# Fitting an antibody to a glutaredoxin domain

The surface this antibody Fv covers on its target, a glutaredoxin domain-containing protein, is largely helical, with nonpolar patches set among charged side chains. Every structure and outcome here is computed, and none comes from an experiment.

Target: MNFTVYSKDGCPYCDRIKQVLTLAKLQHVVYDLNTDFNRQEFYEEFGNGATFPQVTCNGKKLGGCTDTVHYLREHNFV

Starting binder: VH: EVQLQESGPSLVKPSQTLSLTCSVTGVSITDNFGNWIRKFPGNKFEYMGYILVEPLTEYNPSLKSRISFTRDTSKNQFYLKLNSVTTEDTATYYCAIGIADIWGAGTTVTVSS VL: DVVMTQSPVSLPVSLGDQASISCRSSQSLLKSNESTYLHWFLQKPGQSPKLLIYKVSERYSGVPDRFSGSGSGTDFTFKISRVEAEDLGVYFCFQDSLESSTFGGGTKLEIK

Here is the predicted structure of the unmutated complex.
Amino acid sequence: MNFTVYSKDGCPYCDRIKQVLTLAKLQHVVYDLNTDFNRQEFYEEFGNGATFPQVTCNGKKLGGCTDTVHYLREHNFV
Amino acid sequence: EVQLQESGPSLVKPSQTLSLTCSVTGVSITDNFGNWIRKFPGNKFEYMGYILVEPLTEYNPSLKSRISFTRDTSKNQFYLKLNSVTTEDTATYYCAIGIADIWGAGTTVTVSS
Amino acid sequence: DVVMTQSPVSLPVSLGDQASISCRSSQSLLKSNESTYLHWFLQKPGQSPKLLIYKVSERYSGVPDRFSGSGSGTDFTFKISRVEAEDLGVYFCFQDSLESSTFGGGTKLEIK
Repeated sequence: MNFTVYSKDGCPYCDRIKQVLTLAKLQHVVYDLNTDFNRQEFYEEFGNGATFPQVTCNGKKLGGCTDTVHYLREHNFV
Repeated sequence: EVQLQESGPSLVKPSQTLSLTCSVTGVSITDNFGNWIRKFPGNKFEYMGYILVEPLTEYNPSLKSRISFTRDTSKNQFYLKLNSVTTEDTATYYCAIGIADIWGAGTTVTVSS
Repeated sequence: DVVMTQSPVSLPVSLGDQASISCRSSQSLLKSNESTYLHWFLQKPGQSPKLLIYKVSERYSGVPDRFSGSGSGTDFTFKISRVEAEDLGVYFCFQDSLESSTFGGGTKLEIK
């Protein structure tokens, strides 16, 4: 299971999902806005109107923090 | 077979702390969210929150100032503490795991002088 | 807080009838690029609640296909195509936003 978190500074939900993945000992990488990607790339990937964070698991788009927590609960990863 | 069982006092006096235990068998709590839900007289449910590990908890905002959850993975238990109870905290308390797909039988707690 | 309002409060039926229960949220549950976490539970007398429908319309494992859910935004509906005696009890909708998750007030399904 490989998670990718698209994150920005000053984002409590970004911090929350990073903490969840770390404490659950789930492999993940964090991409930071303006370090690893820009807003245009973000909207091209996730759609206009997308919010932070966005999370993928093995390439599957899960959505934001709430969607990811629900995914983890449904699949008993946590 | 997964089973949950709530335990704790059935009667608590106002201003005291309510402490409840959820004992889980058949699955490890290490990989599951622990949930607490209560049902008031009159059939109204209130979701109280969840715990994964300390400090990863989410509490109902109305309870946040007086509630805390903990767990003990070696005993396969998770816990509820509710401080400064009043008669309005009289309810049947349920624990659940996962997406609240498996619930305990519930334990009735009365807050009364 | 998101207030969930169920109607009717009580729904008397004969066995074999269709049953329909409404759940309305005070705020839209529709979010761009996200699922709607609206669930339906049944609590039978003397039992703990059971999950029947999750994410608006998906039946939980082992739930008969006579149970269904639908809706979007603020308006959600739970239906039983043919009521059986085992279906009697109180039905609750539940919206699970994790920060402020709330139940509806319940609908008692009972025999006329």

HC and LC mark the binder's heavy and light chains, and residues without either label belong to the target. Numbering runs sequentially along each chain. Each mutant is built on and compared with the running best, initially the starting binder.

## 1. HC L52D/L56P and LC S35N

Would these edits be an upgrade for binding? No, a predicted downgrade. HC Leu56 lies against Gln19, Val20 and Leu23, while HC Leu52 grazes Val20 and LC Ser35 grazes Asp67. The mutant cannot be placed reliably. A charged aspartate and a rigid proline may be poor substitutes for leucines beside this greasy patch.

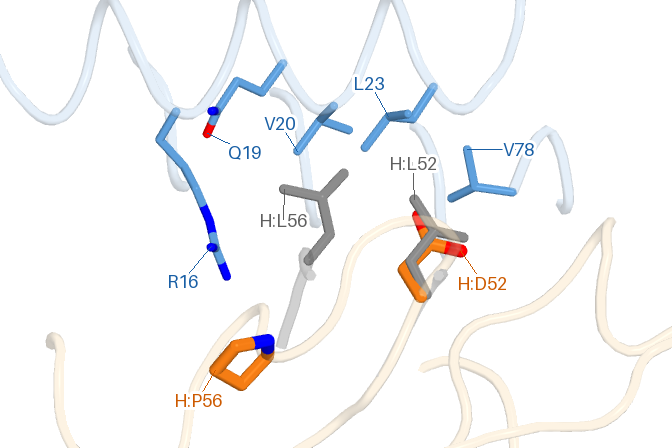
HC L52D/L56P is overlaid on the earlier pose near Gln19, Val20 and Leu23, with old side chains gray, new ones orange and target residues blue. Throughout, dashed lines are the polar contacts of just the one model drawn; the text goes by what most predictions agree on, which may be fewer bonds.

## 2. HC N35W and LC S97Q

Does this pair make a weaker binder? Yes, it is predicted to. HC Asn35 hydrogen-bonds to Arg73, and LC Ser97 brushes Thr66. No dependable complex emerges for the mutant, perhaps because bulky tryptophan crowds the space beside Arg73.

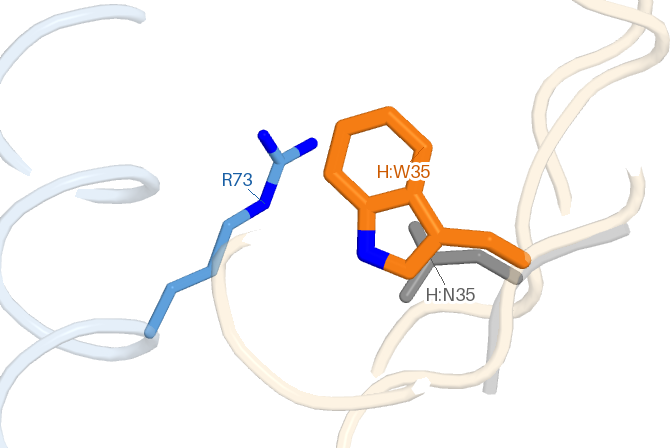
HC N35W is shown beside Arg73.

## 3. HC A100D and LC S97Y/E99K

With these edits present, would the binder be poorer? Yes, poorer in the prediction. LC Glu99 hydrogen-bonds to Tyr13, whereas LC Ser97 makes only glancing contact and HC Ala100 none that lasts. The new contacts are uncertain, but lysine cannot accept a hydrogen bond from tyrosine as glutamate can, which may contribute.

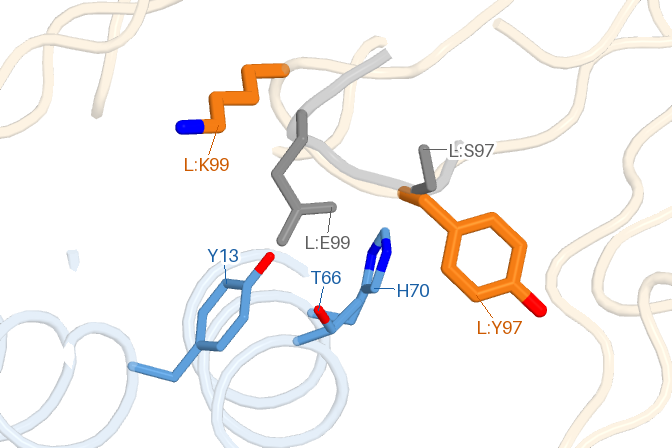
LC S97Y/E99K is overlaid on the earlier pose near Tyr13, Thr66 and His70.

## 4. HC Y50M and LC Y37R/L98A

How does predicted affinity respond? It falls. HC Tyr50 hydrogen-bonds to Arg16, LC Tyr37 bonds to Asp67 and leans on His70, and LC Leu98 covers Thr66, Val69 and His70. The mutant has no clear binding position. Removing the tyrosine rings and shortening the leucine probably sacrifices both polar and nonpolar fit.

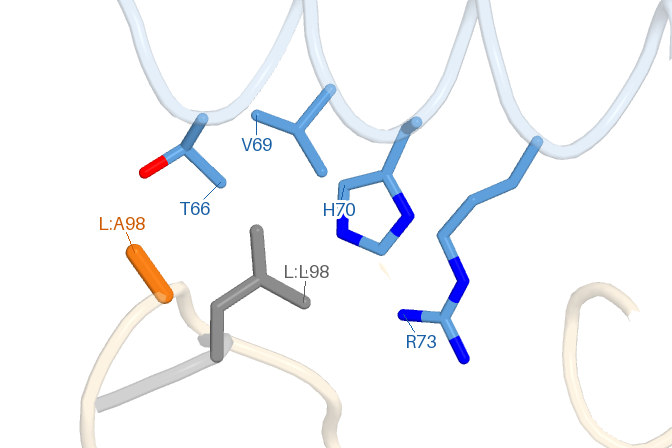
LC L98A is overlaid on the earlier pose near Thr66, Val69 and His70.

## 5. HC F33Q/L56I and LC N33F/L98V

What would you expect from this combination? Expect weaker binding, likely. HC Phe33 rests on Val69 and Arg73, where polar glutamine would offer no ring. Both leucines are also contact residues, while LC Asn33 skims Ala50, Gly63 and Asp67. Poorer packing is plausible, though the mutant's placement is unresolved and no edit can be singled out.

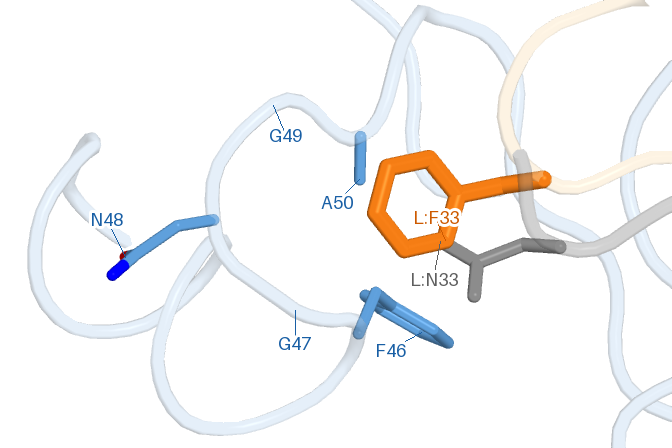
LC N33F is shown with the target stretch from Phe46 to Ala50.

## 6. HC E58W/I99D and LC Y37H

Do these edits raise, lower or preserve binding? They lower it, by prediction. HC Glu58 forms a salt bridge with Arg16, HC Ile99 sits against Arg73 and Glu74, and LC Tyr37 bonds to Asp67. No trustworthy arrangement replaces these contacts. Tryptophan cannot form that bridge, and the new aspartate may repel Glu74.

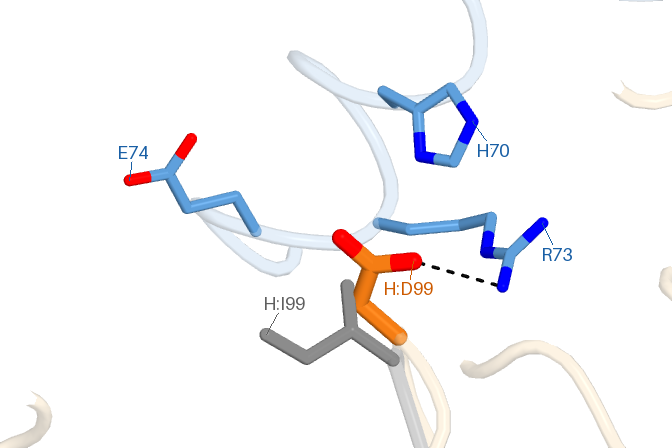
HC I99D is shown with His70, Arg73 and Glu74.

## 7. HC T57K/E58P

Suppose these were swapped in: would that be an upgrade? No, a computed downgrade. HC Thr57 has no lasting contact, but replacing HC Glu58 again removes the acid paired with Arg16. The mutant's docking is uncertain, and an added lysine may make this loop less welcoming to arginine. The starting binder remains the running best.

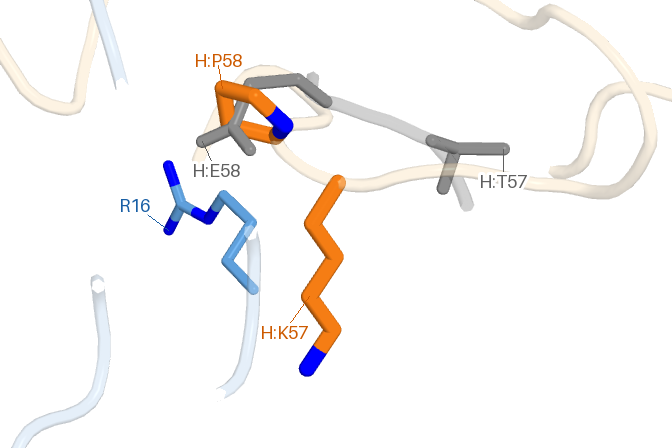
HC T57K/E58P is shown near Arg16.

## 8. HC D31N/N32R and LC L30Q

Might this mutant be a weaker binder? It is predicted to be stronger, in fact, and becomes the running best. HC Asp31 and HC Asn32 only brush the target's C-terminal tail. Now HC Asn31 lies against Phe77 and Val78, HC Arg32 meets Asn76, and HC Phe33 gains Phe77. A less acidic loop with longer reach may suit this tail. LC position 30 makes no sustained contact either way.

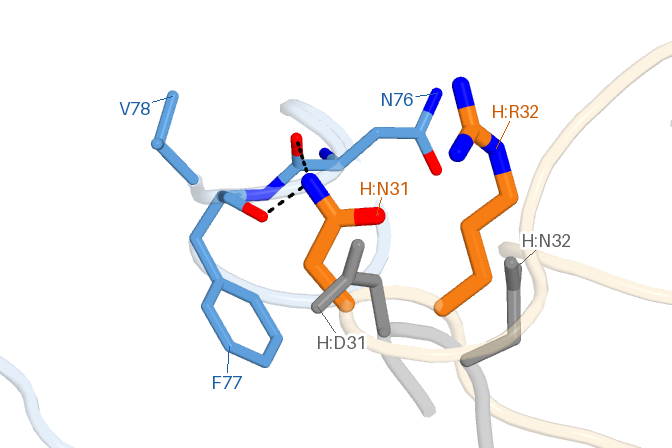
HC D31N/N32R is shown with Asn76, Phe77 and Val78.

## 9. HC L52F/A100M and LC K31H/D96E

Would these edits leave a poorer binder? No, a far better one in the model, and all are carried forward. HC Leu52 touches Phe77, whereas HC Phe52 spans Val20, Ala24 and Val78, suggesting that the ring fills a nonpolar gap between helix and tail. HC Asn31 now bonds to the Ala24 backbone, and HC Arg32 moves onto Val78.

LC Glu96 keeps the Arg73 salt bridge and His70 packing but loses a backbone hydrogen bond to His70. HC Met100 grazes Arg73, and LC His31 has no steady partner. Each edit's share of the gain is unknown.

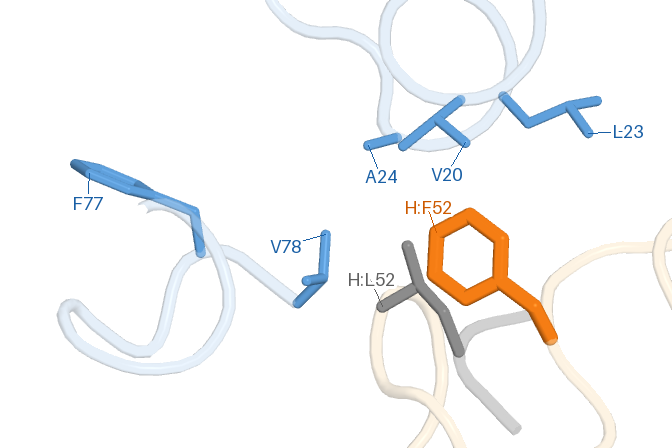
HC L52F is shown among Val20, Ala24, Phe77 and Val78.

## 10. HC P55G and LC S35T

What happens to predicted affinity? It drops. The light touch of HC Pro55 on Gln19 and Leu23 disappears, and the backbone hydrogen bond from LC Ser35 to Asp67 gives way to a faint contact. Glycine may loosen its loop, while branched threonine may disturb the close approach to Asp67.

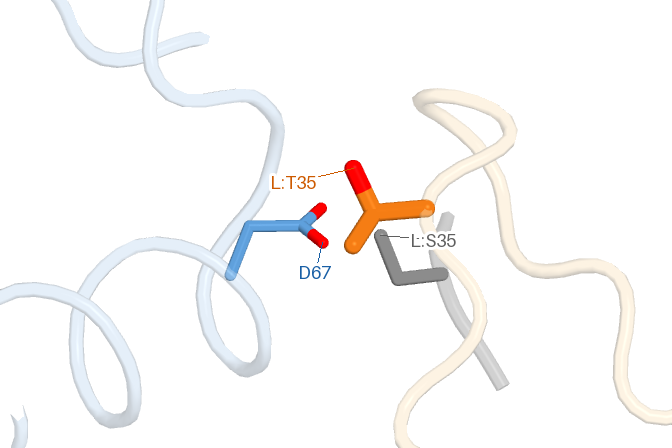
LC S35T is shown beside Asp67.

## 11. HC R32Q/Y50T/L56F and LC N33Q

What would you expect of this mutant? Expect much weaker binding. In the running best, HC Arg32 meets Val78 and HC Leu56 meets Arg16, while HC Tyr50 skims Arg16 and LC Asn33 skims Gly49 and Ala50. Reshaping all these side chains may spoil the fit, but without a reliable complex the cause stays open.

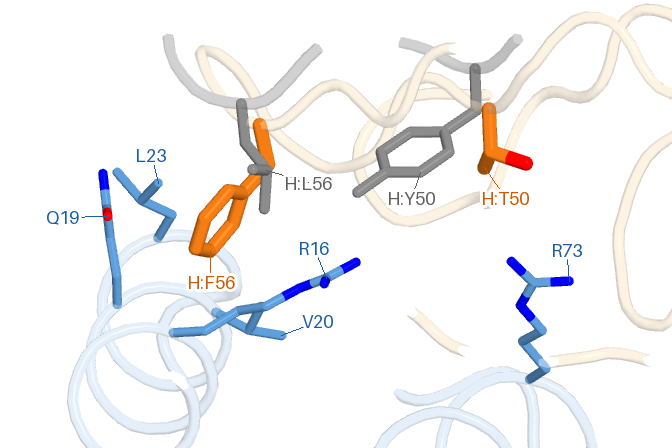
HC Y50T/L56F is shown with Arg16, Gln19, Val20 and Leu23.

## 12. HC R32M and LC S35Y

Does this pair raise, lower or preserve predicted binding? It lowers it sharply. HC Met32 gives up Val78 and only grazes Asn76, and LC Tyr35 loses the bond to Asp67. HC Asn31 slips from Ala24 to Phe77, while HC Phe33 trades Val78 for Leu72. Both chains seem to sit less well, with tyrosine perhaps too large for serine's place.

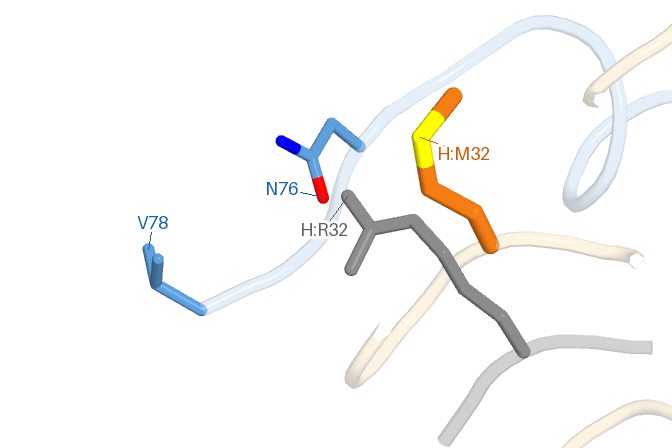
HC R32M is shown with Asn76 and Val78.

## 13. LC S32N/E99D

Would swapping these in be an upgrade? Yes, a predicted upgrade, giving a new running best. LC Asp99 keeps the hydrogen bond to Tyr13, and LC Asn32 lightly touches Tyr13 as well as Thr51, which serine already grazed. LC His31 now rests on Tyr13, and LC Glu34 bonds to the Cys65 backbone. The edits may let the neighboring loop residues settle closer.

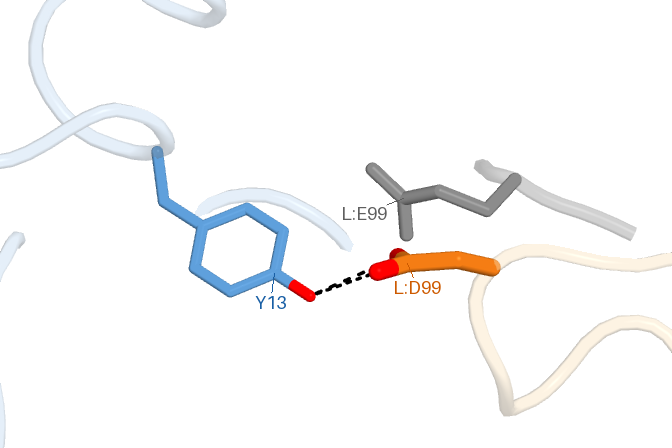
LC E99D is shown beside Tyr13.

## 14. HC N31Y/D101N and LC S100T

Is this a weaker binder? No, it is modelled as stronger, and the edits are kept. HC Asn31, by now sharing a backbone-to-backbone hydrogen bond with Val78, becomes a tyrosine lying across Leu23, Ala24 and Lys25. HC Leu56 also gains contact with Arg16. The other edited positions have no steady target contact, so the broad ring is a plausible contributor, though it is not tested alone.

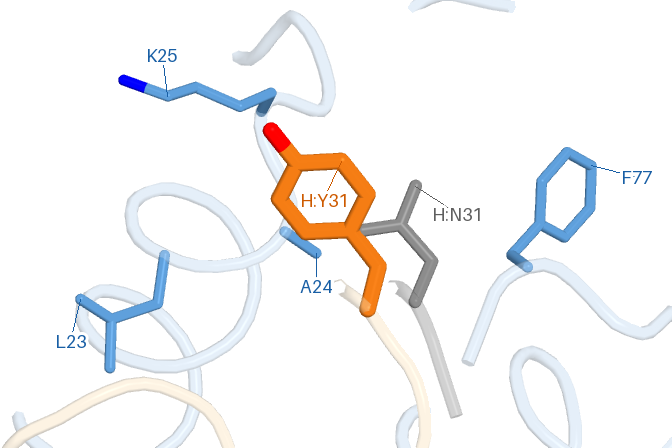
HC N31Y is shown with Leu23, Ala24 and Lys25.

## 15. LC Y37K/Y54R

With this pair present, would the binder be poorer? Yes, far poorer by prediction. LC Tyr37 covers Thr66, Asp67 and His70 and bonds to Asp67, while LC Tyr54, in the framework, bonds to His70 and Glu74. In the mutant the binder shifts: LC Lys37 forms a salt bridge with Glu74, and LC Arg54 bonds to that residue's backbone. HC contacts with Leu23, Ala24 and Lys25 are lost. New bonds, including HC Asn35 to Arg73, apparently cannot repay the lost fit.

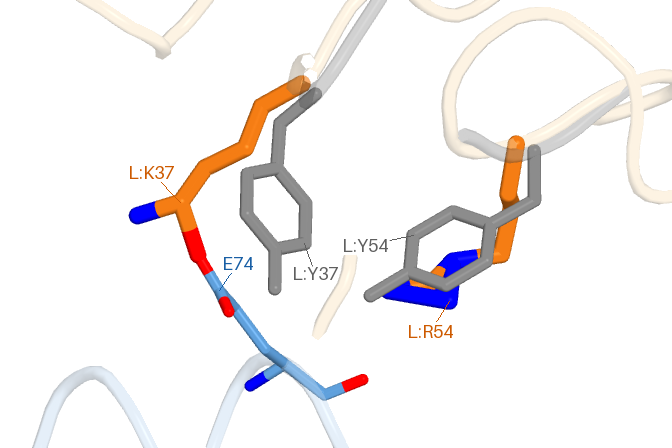
LC Y37K/Y54R is shown near Glu74, with the old binder overlaid on the new pose.

## 16. HC G98Q/I99V

How does predicted affinity change? It holds about steady, so the running best stands. HC Gln98 keeps the backbone hydrogen bond to Arg73 and adds a bond to Asn76, and HC Val99 covers Arg73 and Glu74 as isoleucine does. Losses elsewhere, including the salt bridge from LC Lys55 to Glu74, may offset the gains.

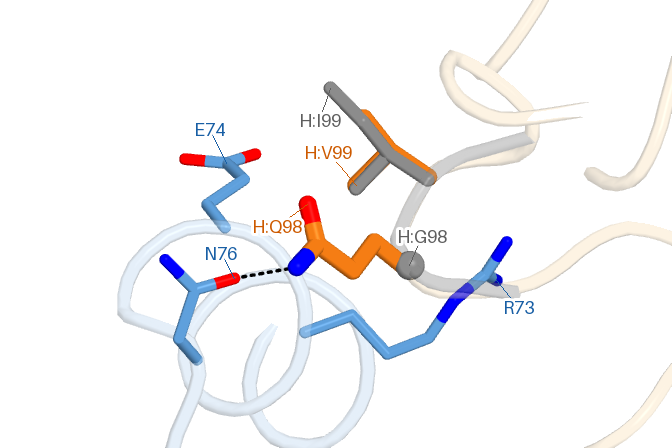
HC G98Q/I99V is shown with Arg73, Glu74 and Asn76.

## What this target wants

The best design is mutant 14, predicted to bind far better than the start, with a confidently modelled interface. It carries HC D31Y/N32R/L52F/A100M/D101N and LC L30Q/K31H/S32N/D96E/E99D/S100T.

Final binder: VH: EVQLQESGPSLVKPSQTLSLTCSVTGVSITYRFGNWIRKFPGNKFEYMGYIFVEPLTEYNPSLKSRISFTRDTSKNQFYLKLNSVTTEDTATYYCAIGIMNIWGAGTTVTVSS VL: DVVMTQSPVSLPVSLGDQASISCRSSQSLQHNNESTYLHWFLQKPGQSPKLLIYKVSERYSGVPDRFSGSGSGTDFTFKISRVEAEDLGVYFCFQESLDTSTFGGGTKLEIK

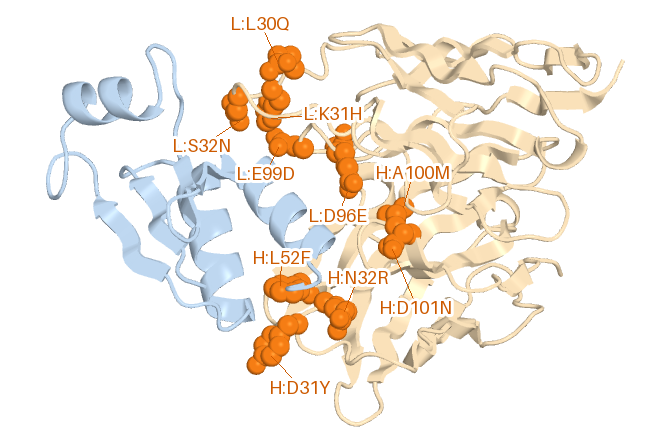
The final complex shows the target in pale blue, the binder in pale orange and side chains differing from the start as orange spheres.

The predictions favor aromatic cover for the nonpolar surface around Leu23, Ala24, Val69 and Val78. HC Tyr31, HC Phe33 and HC Phe52 supply it, supported by HC Val53, HC Pro55 and the long side chain of HC Arg32. The target's arginines pair with acids, Arg16 with HC Glu58 and Arg73 with LC Glu96, while a branched nonpolar residue suits HC position 99.

On the polar side, the predictions favor tyrosines at LC positions 37 and 54 against Asp67, His70 and Glu74, with LC Lys55 bridging to Glu74. LC His31 and LC Asp99 hydrogen-bond to Tyr13, and polar LC residues 32 to 35 bond to Gly49, Thr51 and the stretch from Gly64 to Asp67.

The predictions discourage removing the acids at HC 58 and LC 99, replacing HC Arg32, HC Leu56 or LC Tyr37, and enlarging LC Ser35. Because every mutant combines edits, these preferences are inferred from patterns rather than from isolated changes.